Researcher: A loop tryptophan stands out at this site on a bacterial protein-tyrosine-phosphatase. The binder is a helical minibinder of 87 residues.

Target sequence: MDANRRSSSRTSVLFVCLGNICRSPLAEGVFRHLVEQEGLADRFEIDSAGTGAWHVGDTPDARSSLVAEQHGIELESHARQVESEDFERFDYIIAMDHDNLRSLQRMSDANGSGARVELLRMYEEERDGDEVPDPYYGGSSGFEKVFKMVKRSCKGLLNQLQAA

Starting binder: NLSAEEEEELRYRLVQEYARVVKEKGLTEEFRALGKENRKLMAAGKEDEANAIDNKMKEIAQKAAGIPLDSKVAEAALVKYVLSFLV

Predicted starting complex, target first:
């Protein structure tokens, strides 16, 4: 029981944005990196997905990969769409913005989910907003700003999940 | 005069209408291809060329759906729909 319970007691976290090529792959990569730095890789199951279907199968956007690489993080995801099974499989489903959150809530209502569906930036201490904005209109500095928001928020998320 | 919640719901419905009409007219794959080209141009620092693609997609979607751009919500819906292919 205890050995299997320890294995089956992993905390599962799914990061979600619209396309699963810019923001959610970055959040997945950053969170995985932080978890690994803390020696906690065996305690977490980590993935990302998109609310939209247009990018299914694609690797992360080159600009997200570049900003992650500049901070020592390699993004290895392939875009996929959120599925109903995700609401049973994941303990936490983390949205980047309110549009993501609303889409997930509509899906959760249809599936009778037990998963916690929350905004990523609610985990950021002293936040100045509650969304991770789409970096498209911000140029290269937009991707760096998104990276910093994501990192601060993922640190808060990890701290909270360890204390629970 | 709409609440924030009502504006979000209307924007969502307008985005779905764009998606329905663009699909009905067989334009979805063209939009995916334009989105991939836009992202390559943006990564190469060619913002003017990428913006031209963005504007072309907005023009095509607007003409296809015929949704008037007579409110901030209607404008936001078009922007959101096109953005879904870019990010």
């Amino acid at each position: 029981m205890d050995a299997n319970r320890r294995s089956s007691s992993r905390t599962s976290v799914l990061f979600v944005c619209l396309g699963n090529i810019c923001r959610s792959p970055l959040a997945e990569g950053v969170f995985r990196h932080l978890v690994e730095q803390e020696g906690l890789a065996d305690r977490f199951e980590i993935d990302s997905a998109g609310t939209g279907a247009w990018h299914v199968g694609d690797t992360p956007d080159a600009r997200s990969s570049l900003v992650a690489e500049q901070h020592g993080i390699e993004l290895e995801s392939h875009a996929r769409q959120v599925e109903s099974e995700d609401f049973e499989r994941f303990d936490y489903i983390i949205a980047m913005d309110h549009d993501n959150l609303r889409s997930l809530q509509r899906m959760s209502d249809a599936n009778g989910s037990g998963a916690r569906v929350e905004l990523l930036r609610m985990y950021e201490e002293e936040r100045d907003g509650d969304e991770v904005p789409d970096p498209y209109y911000g140029g290269s500095s937009g991707f760096e700003k998104v990276f910093k928001m994501v990192k601060r928020s993922c640190k808060g998320l990890l701290n909270q999940l360890q204390a629970a | 005069n709409l609440s924030a919640e009502e504006e979000e719901e209307l924007r969502y419905r307008l985005v779905q209408e764009y998606a329905r009409v663009v699909k009905e007219k067989g334009l979805t794959e063209e939009f995916r291809a334009l989105g991939k080209e836009n992202r390559k141009l943006m990564a190469a620092g060619k913002e003017d060329e990428a913006n031209a693609i963005d504007n072309k997609m907005k023009e095509i979607a607007q003409k296809a759906a015929g949704i008037p751009l007579d409110s901030k919500v209607a404008e936001a819906a078009l922007v959101k729909y096109v953005l879904s292919f870019l990010v």

Modeller: The structures and effects I describe are computed predictions, and real binding may differ. That tryptophan is the target's Trp54. The site also includes Tyr136, Tyr137 and a charged patch of Asp99, Arg102 and Arg106.

Researcher: Call the best design so far the parent. How does affinity compare if the first step is Tyr81→Phe, in binder helix 4?

Modeller: Predicted affinity is far higher, and this becomes the parent. Tyr81 has no stable target contact, and Phe81 only grazes target Trp54, but binder Ala19 and Lys23 now also rest against that ring. Removing the hydroxyl may let the helices close around it.

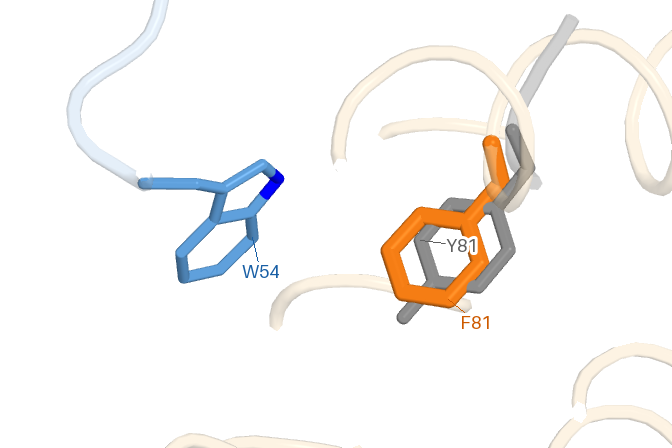
Tyr81→Phe beside target Trp54, with the old side chain gray, the new one orange and the target blue. Here and below, any dashes link polar atoms that lie close in one sampled model; the text counts only contacts that most of the models share.

Researcher: I can only afford improvements. Does Lys23→Gln, Lys36→Leu, Asn38→His and Leu86→Val qualify as a set?

Modeller: It doesn't; predicted binding goes down. Gln23 still meets target Trp54, and His38 and Val86 keep their positions' contacts with target Tyr136. Leu36, in helix 2, gives up a salt bridge to target Asp58, which may contribute.

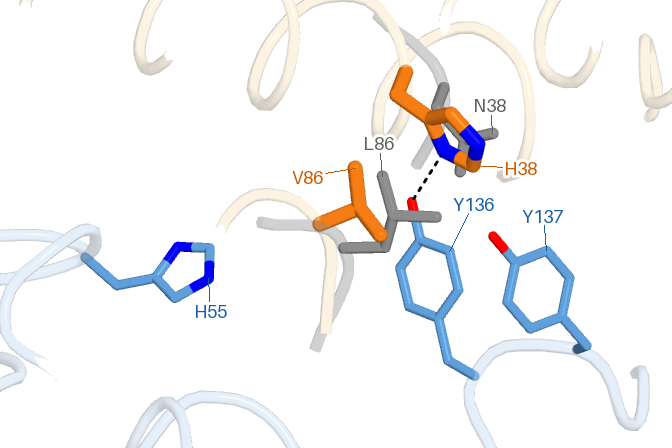
Leu86→Val and Asn38→His with target His55, Tyr136 and Tyr137.

Researcher: Do Asn38→Ala, Met42→Phe and Leu83→Ala strengthen or weaken the grip?

Modeller: They weaken it, in the model. Ala38 loses the hydrogen bond and packing with target Tyr136, while Ala83, in helix 4, no longer reaches target Tyr137. Phe42 adds contact with target Arg63, apparently too little to make up for the shorter side chains.

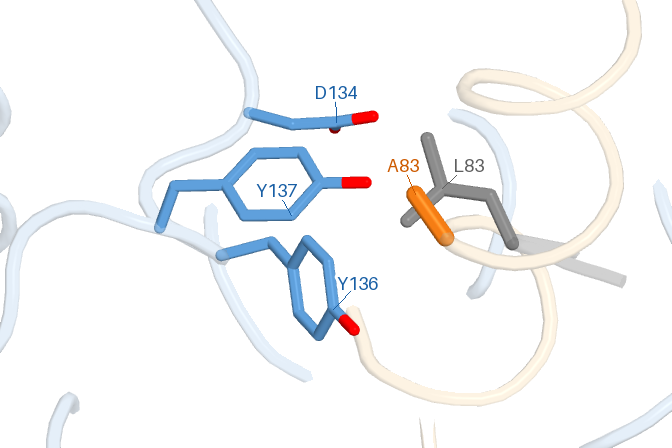
Leu83→Ala with target Asp134, Tyr136 and Tyr137.

Researcher: Is binding better or worse with Glu8→His, Thr28→Val, Lys36→Arg and Val79→Ser?

Modeller: Better, the prediction says, and all four carry forward. His8, in helix 1, trades salt bridges with target Arg102 and Arg106 for a hydrogen bond to target Asp99. Val28 lies against target Trp54 as threonine does, and a methyl may suit that ring better than a hydroxyl. Arg36 and Ser79 have no lasting target contact. No substitution can take sole credit.

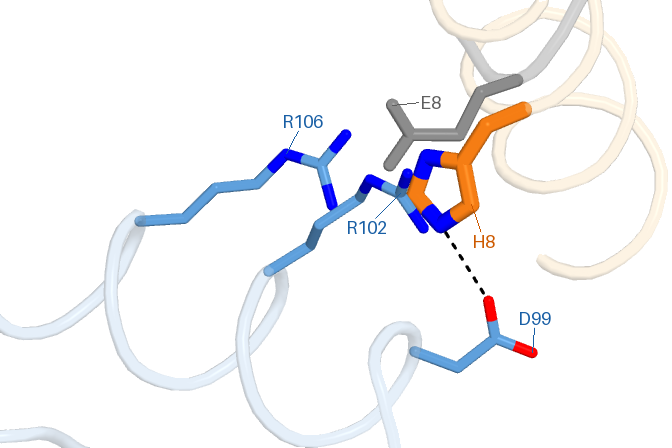
Glu8→His with target Asp99, Arg102 and Arg106.

Researcher: Imagine the parent with His8→Glu, Lys23→Arg, Asn38→Met and Arg39→Tyr. How does its affinity compare?

Modeller: It is predicted to be far lower, with no reliable bound arrangement. In the parent's helix 2, Asn38 hydrogen-bonds to target Tyr136, while Arg39 lies against target Ile21 and pairs with target Asp61. Losing that amide and that charge is a plausible cause.

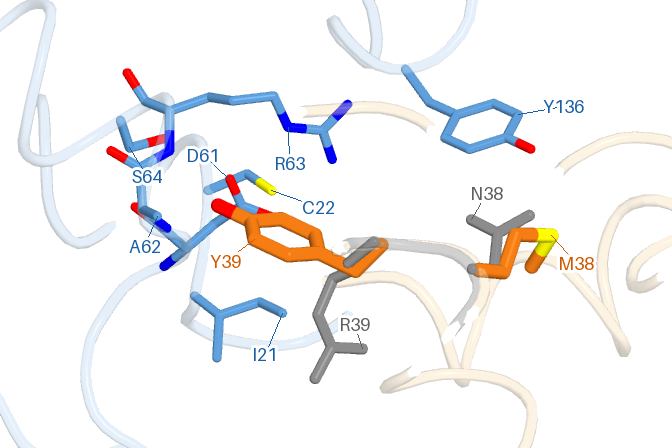
Arg39→Tyr and Asn38→Met, laid onto the parent's pose, near target Ile21, Asp61 and Tyr136.

Researcher: Does His8→Glu with Ser79→Glu and Lys80→Tyr earn a place in the budget?

Modeller: It does; computed binding goes up, making this the parent. In helix 4, Tyr80 replaces a salt bridge to target Asp99 with packing against both that residue and target Leu18. Glu8 regains its bridge to target Arg102, though close to the like-charged Asp99, and Glu79 holds no target contact. The ring's broader coverage may help, but this step doesn't isolate it.

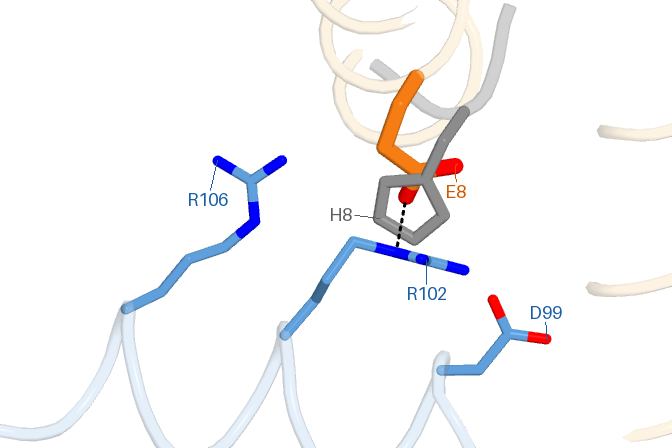
His8→Glu with target Asp99, Arg102 and Arg106.

Researcher: What do Met42→Phe, Asp54→Leu and Val87→Phe do to the grip?

Modeller: They are expected to weaken it greatly. Phe87, at the binder's tip, adds a backbone hydrogen bond to target His55. But Phe42 only skims target Tyr136, binder Leu54 loses the aspartate's faint contact with it, and binder Asn38 loses its hydrogen bond. The fit around that tyrosine seems to loosen.

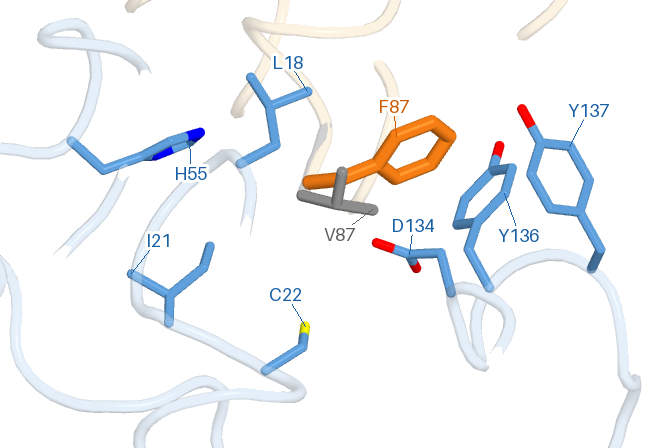
Val87→Phe with target His55, Asp134 and Tyr136.

Researcher: Does binding get better or worse with Glu9→Ser, Lys23→Glu, Arg39→Lys and Asp54→Asn?

Modeller: Far worse, most likely; the model cannot place the binder with confidence. Ser9 cannot form the parent's salt bridge to target Arg106, and Glu23 reverses a charge beside target Trp54. Lys39 stays positive but lacks arginine's flat, branched tip for target Ile21 and Asp61. Any of these could matter.

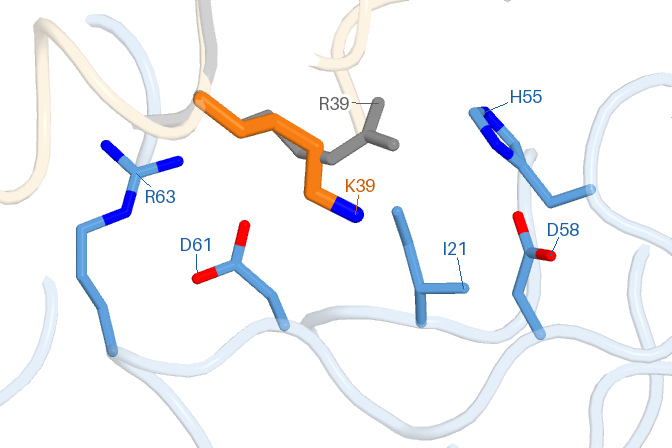
Arg39→Lys, laid onto the parent's pose, near target Ile21, Asp58 and Asp61.

Researcher: How does a version with Glu8→Asp, Tyr12→Lys, Met42→Trp and Tyr80→Lys compare?

Modeller: Its modelled affinity is far lower. In helix 1, Tyr12 rests against target Arg106, whereas Lys12 brings positive charge close to both that arginine and target Arg102. Binder Glu9 also loses its salt bridge, and Lys80 gives up target Leu18. Repulsion is a reasonable suspect, since Asp8 still pairs with Arg102 and Trp42 still engages target Tyr136.

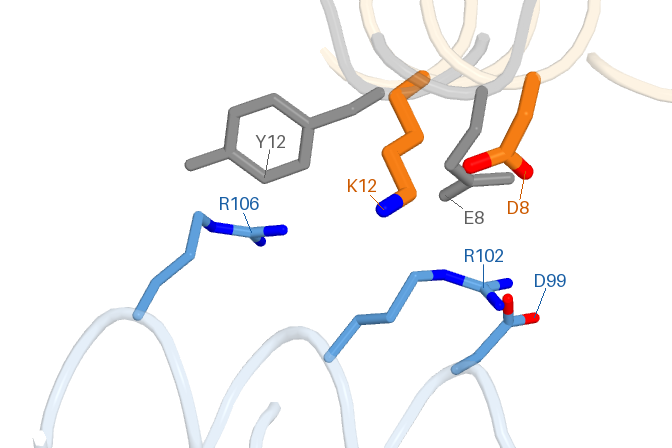
Glu8→Asp and Tyr12→Lys with target Asp99, Arg102 and Arg106.

Researcher: Do Val28→Thr, Met42→Arg, Ile53→Val and Leu86→Asn qualify as an improvement?

Modeller: They don't; predicted binding falls. Thr28 still meets target Trp54, Arg42 and Asn86 still meet target Tyr136, and binder position 53 stays off the interface. The contacts don't explain the drop, though more polar side chains may suit these rings less well.

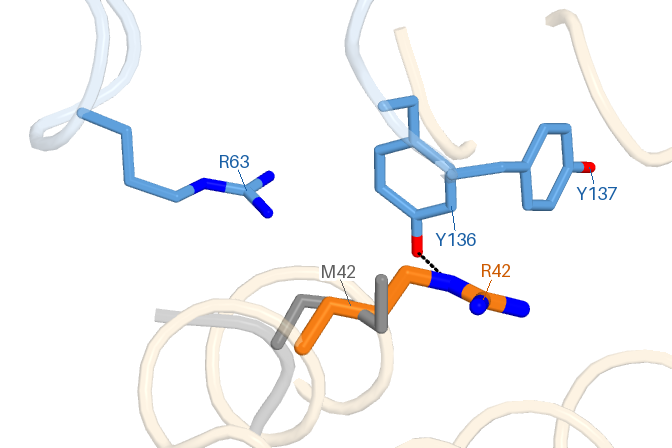
Met42→Arg with target Arg63, Tyr136 and Tyr137.

Researcher: Is the grip stronger or weaker with Tyr12→Gln, Lys23→Phe, Ala50→Val and Val87→Met?

Modeller: Much weaker, as modelled. Gln12 scarcely reaches target Arg106, and Phe23 loses the lysine's contact with target Trp54. Val50, like alanine, just brushes target Tyr136. Met87 extends to target Cys22 and Pro135, yet binder Asn38 loses its hydrogen bond and binder Glu9 its salt bridge. As with Phe87, a larger tip may displace its neighbours.

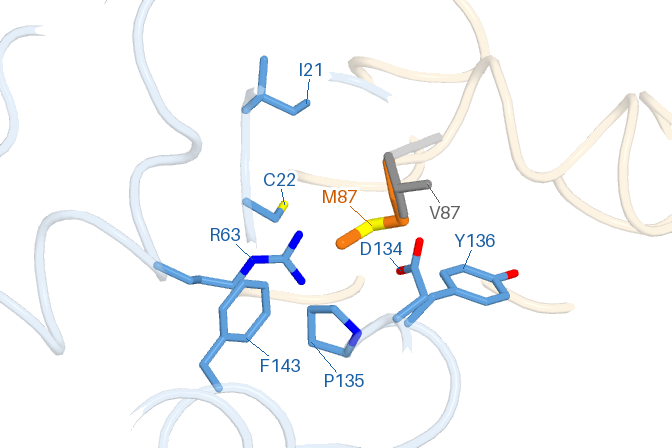
Val87→Met with target Cys22, Asp134, Pro135 and Tyr136.

Researcher: Better or worse with Phe85→His alone, in helix 4?

Modeller: Far worse, by the prediction, and no dependable complex emerges. Phe85 sits against target Trp54 in the parent. Histidine is also aromatic, but smaller and more polar, which suggests that this spot needs a substantial hydrophobic face.

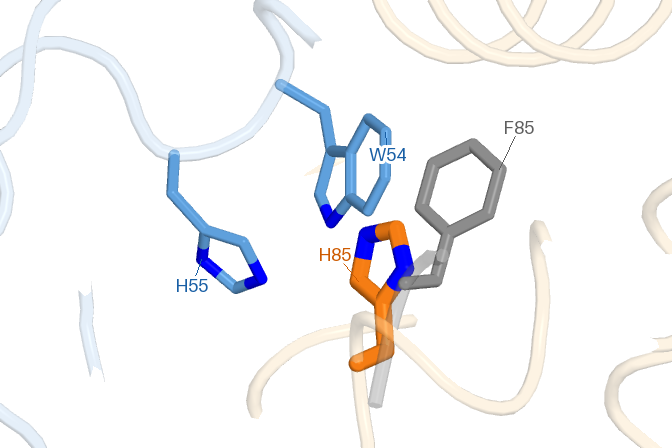
Phe85→His with target Trp54 and His55.

Researcher: Suppose the only difference is Ala19→Met, in helix 1. Where does affinity stand?

Modeller: Lower than the parent's, as computed. Both side chains touch target Trp54, but with methionine, binder Arg32 loses its salt bridge to target Asp58. The added bulk may nudge the binder away from that loop.

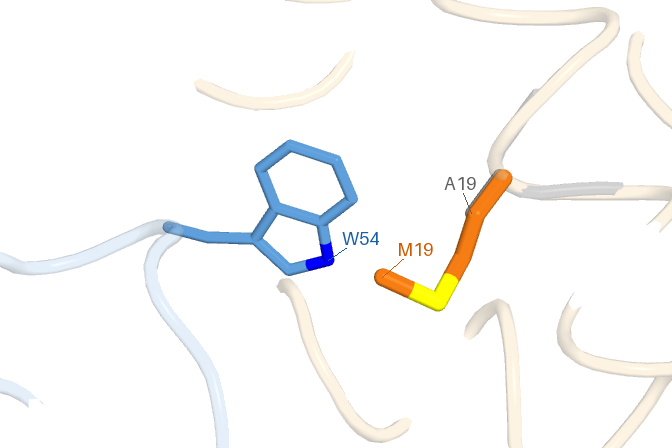
Ala19→Met beside target Trp54.

Researcher: Is Val28→Leu with Arg39→Asp and Leu83→Tyr worth paying for?

Modeller: No; expected binding drops sharply, and the binder's placement is uncertain. Asp39 puts negative charge where arginine pairs with target Asp61. Leu28 may crowd target Trp54, and Tyr83 may not fit where leucine meets target Tyr136 and Tyr137. These are inferences from the parent's structure.

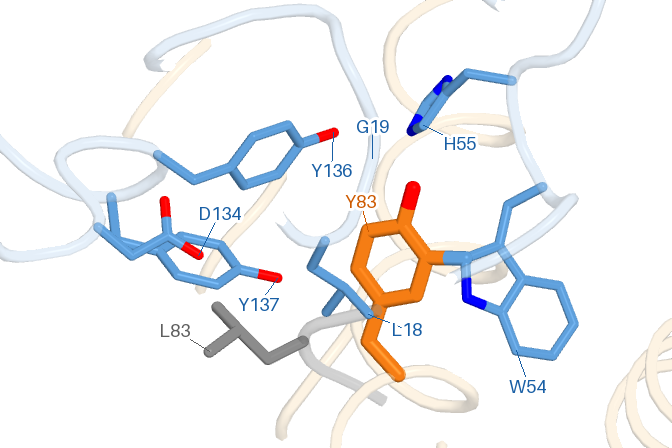
Leu83→Tyr with target Leu18, Asp134, Tyr136 and Tyr137.

Researcher: Do Met42→Phe, Glu75→Lys, Tyr80→Lys and Leu83→Ala tighten or loosen the grip?

Modeller: They loosen the predicted grip a great deal. Lys80 pairs with target Asp99 but leaves target Leu18, and Ala83 loses target Tyr136 while only grazing Tyr137. Phe42 keeps contact with Tyr136, and binder position 75 has no stable partner either way. Thinner packing along helix 4 is a likely reason.

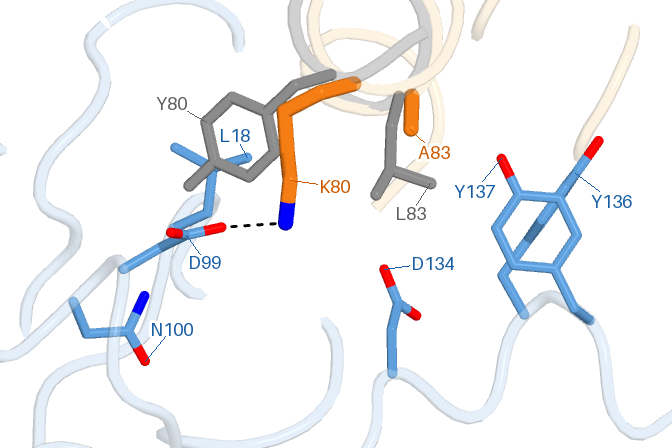
Tyr80→Lys and Leu83→Ala with target Leu18, Asp99, Tyr136 and Tyr137.

Researcher: Which design ranks highest overall?

Modeller: The parent from the sixth step, which has a confidently modelled interface and is predicted to bind far better than the start. It carries Thr28→Val, Lys36→Arg, Val79→Glu, Lys80→Tyr and Tyr81→Phe, with position 8 back at glutamate.

Final binder: NLSAEEEEELRYRLVQEYARVVKEKGLVEEFRALGRENRKLMAAGKEDEANAIDNKMKEIAQKAAGIPLDSKVAEAALEYFVLSFLV

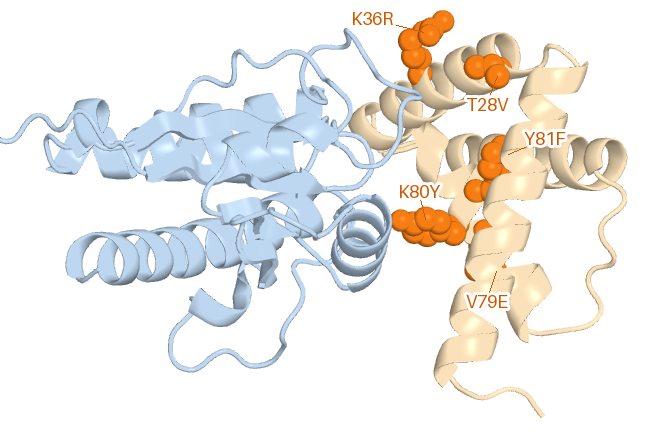
The final complex, with the target pale blue, the binder pale orange and side chains that differ from the start as orange spheres.

Researcher: What does this target want from a binder?

Modeller: The predictions favor a snug, nonpolar surround for target Trp54, made of binder Ala19, Val28, Phe85 and the Lys23 side chain, with Phe81 at its edge. Single substitutions give the clearest evidence: phenylalanine over tyrosine at 81 and over histidine at 85, and alanine over methionine at 19.

The rest comes from grouped substitutions and is less certain. Around target Tyr136, the predictions favor a hydrogen bond from binder Asn38 and moderately sized hydrophobic residues at Met42, Leu83, Leu86 and Val87. They also favor binder Arg39 against target Ile21 and Asp61, binder Tyr80 across target Leu18 and Asp99, and binder Glu8, Glu9 and Tyr12 facing target Arg102 and Arg106. In the binder, they argue against positive charge at 12, replacing Arg39, shrinking Leu83, or adding bulk at 42 and 87.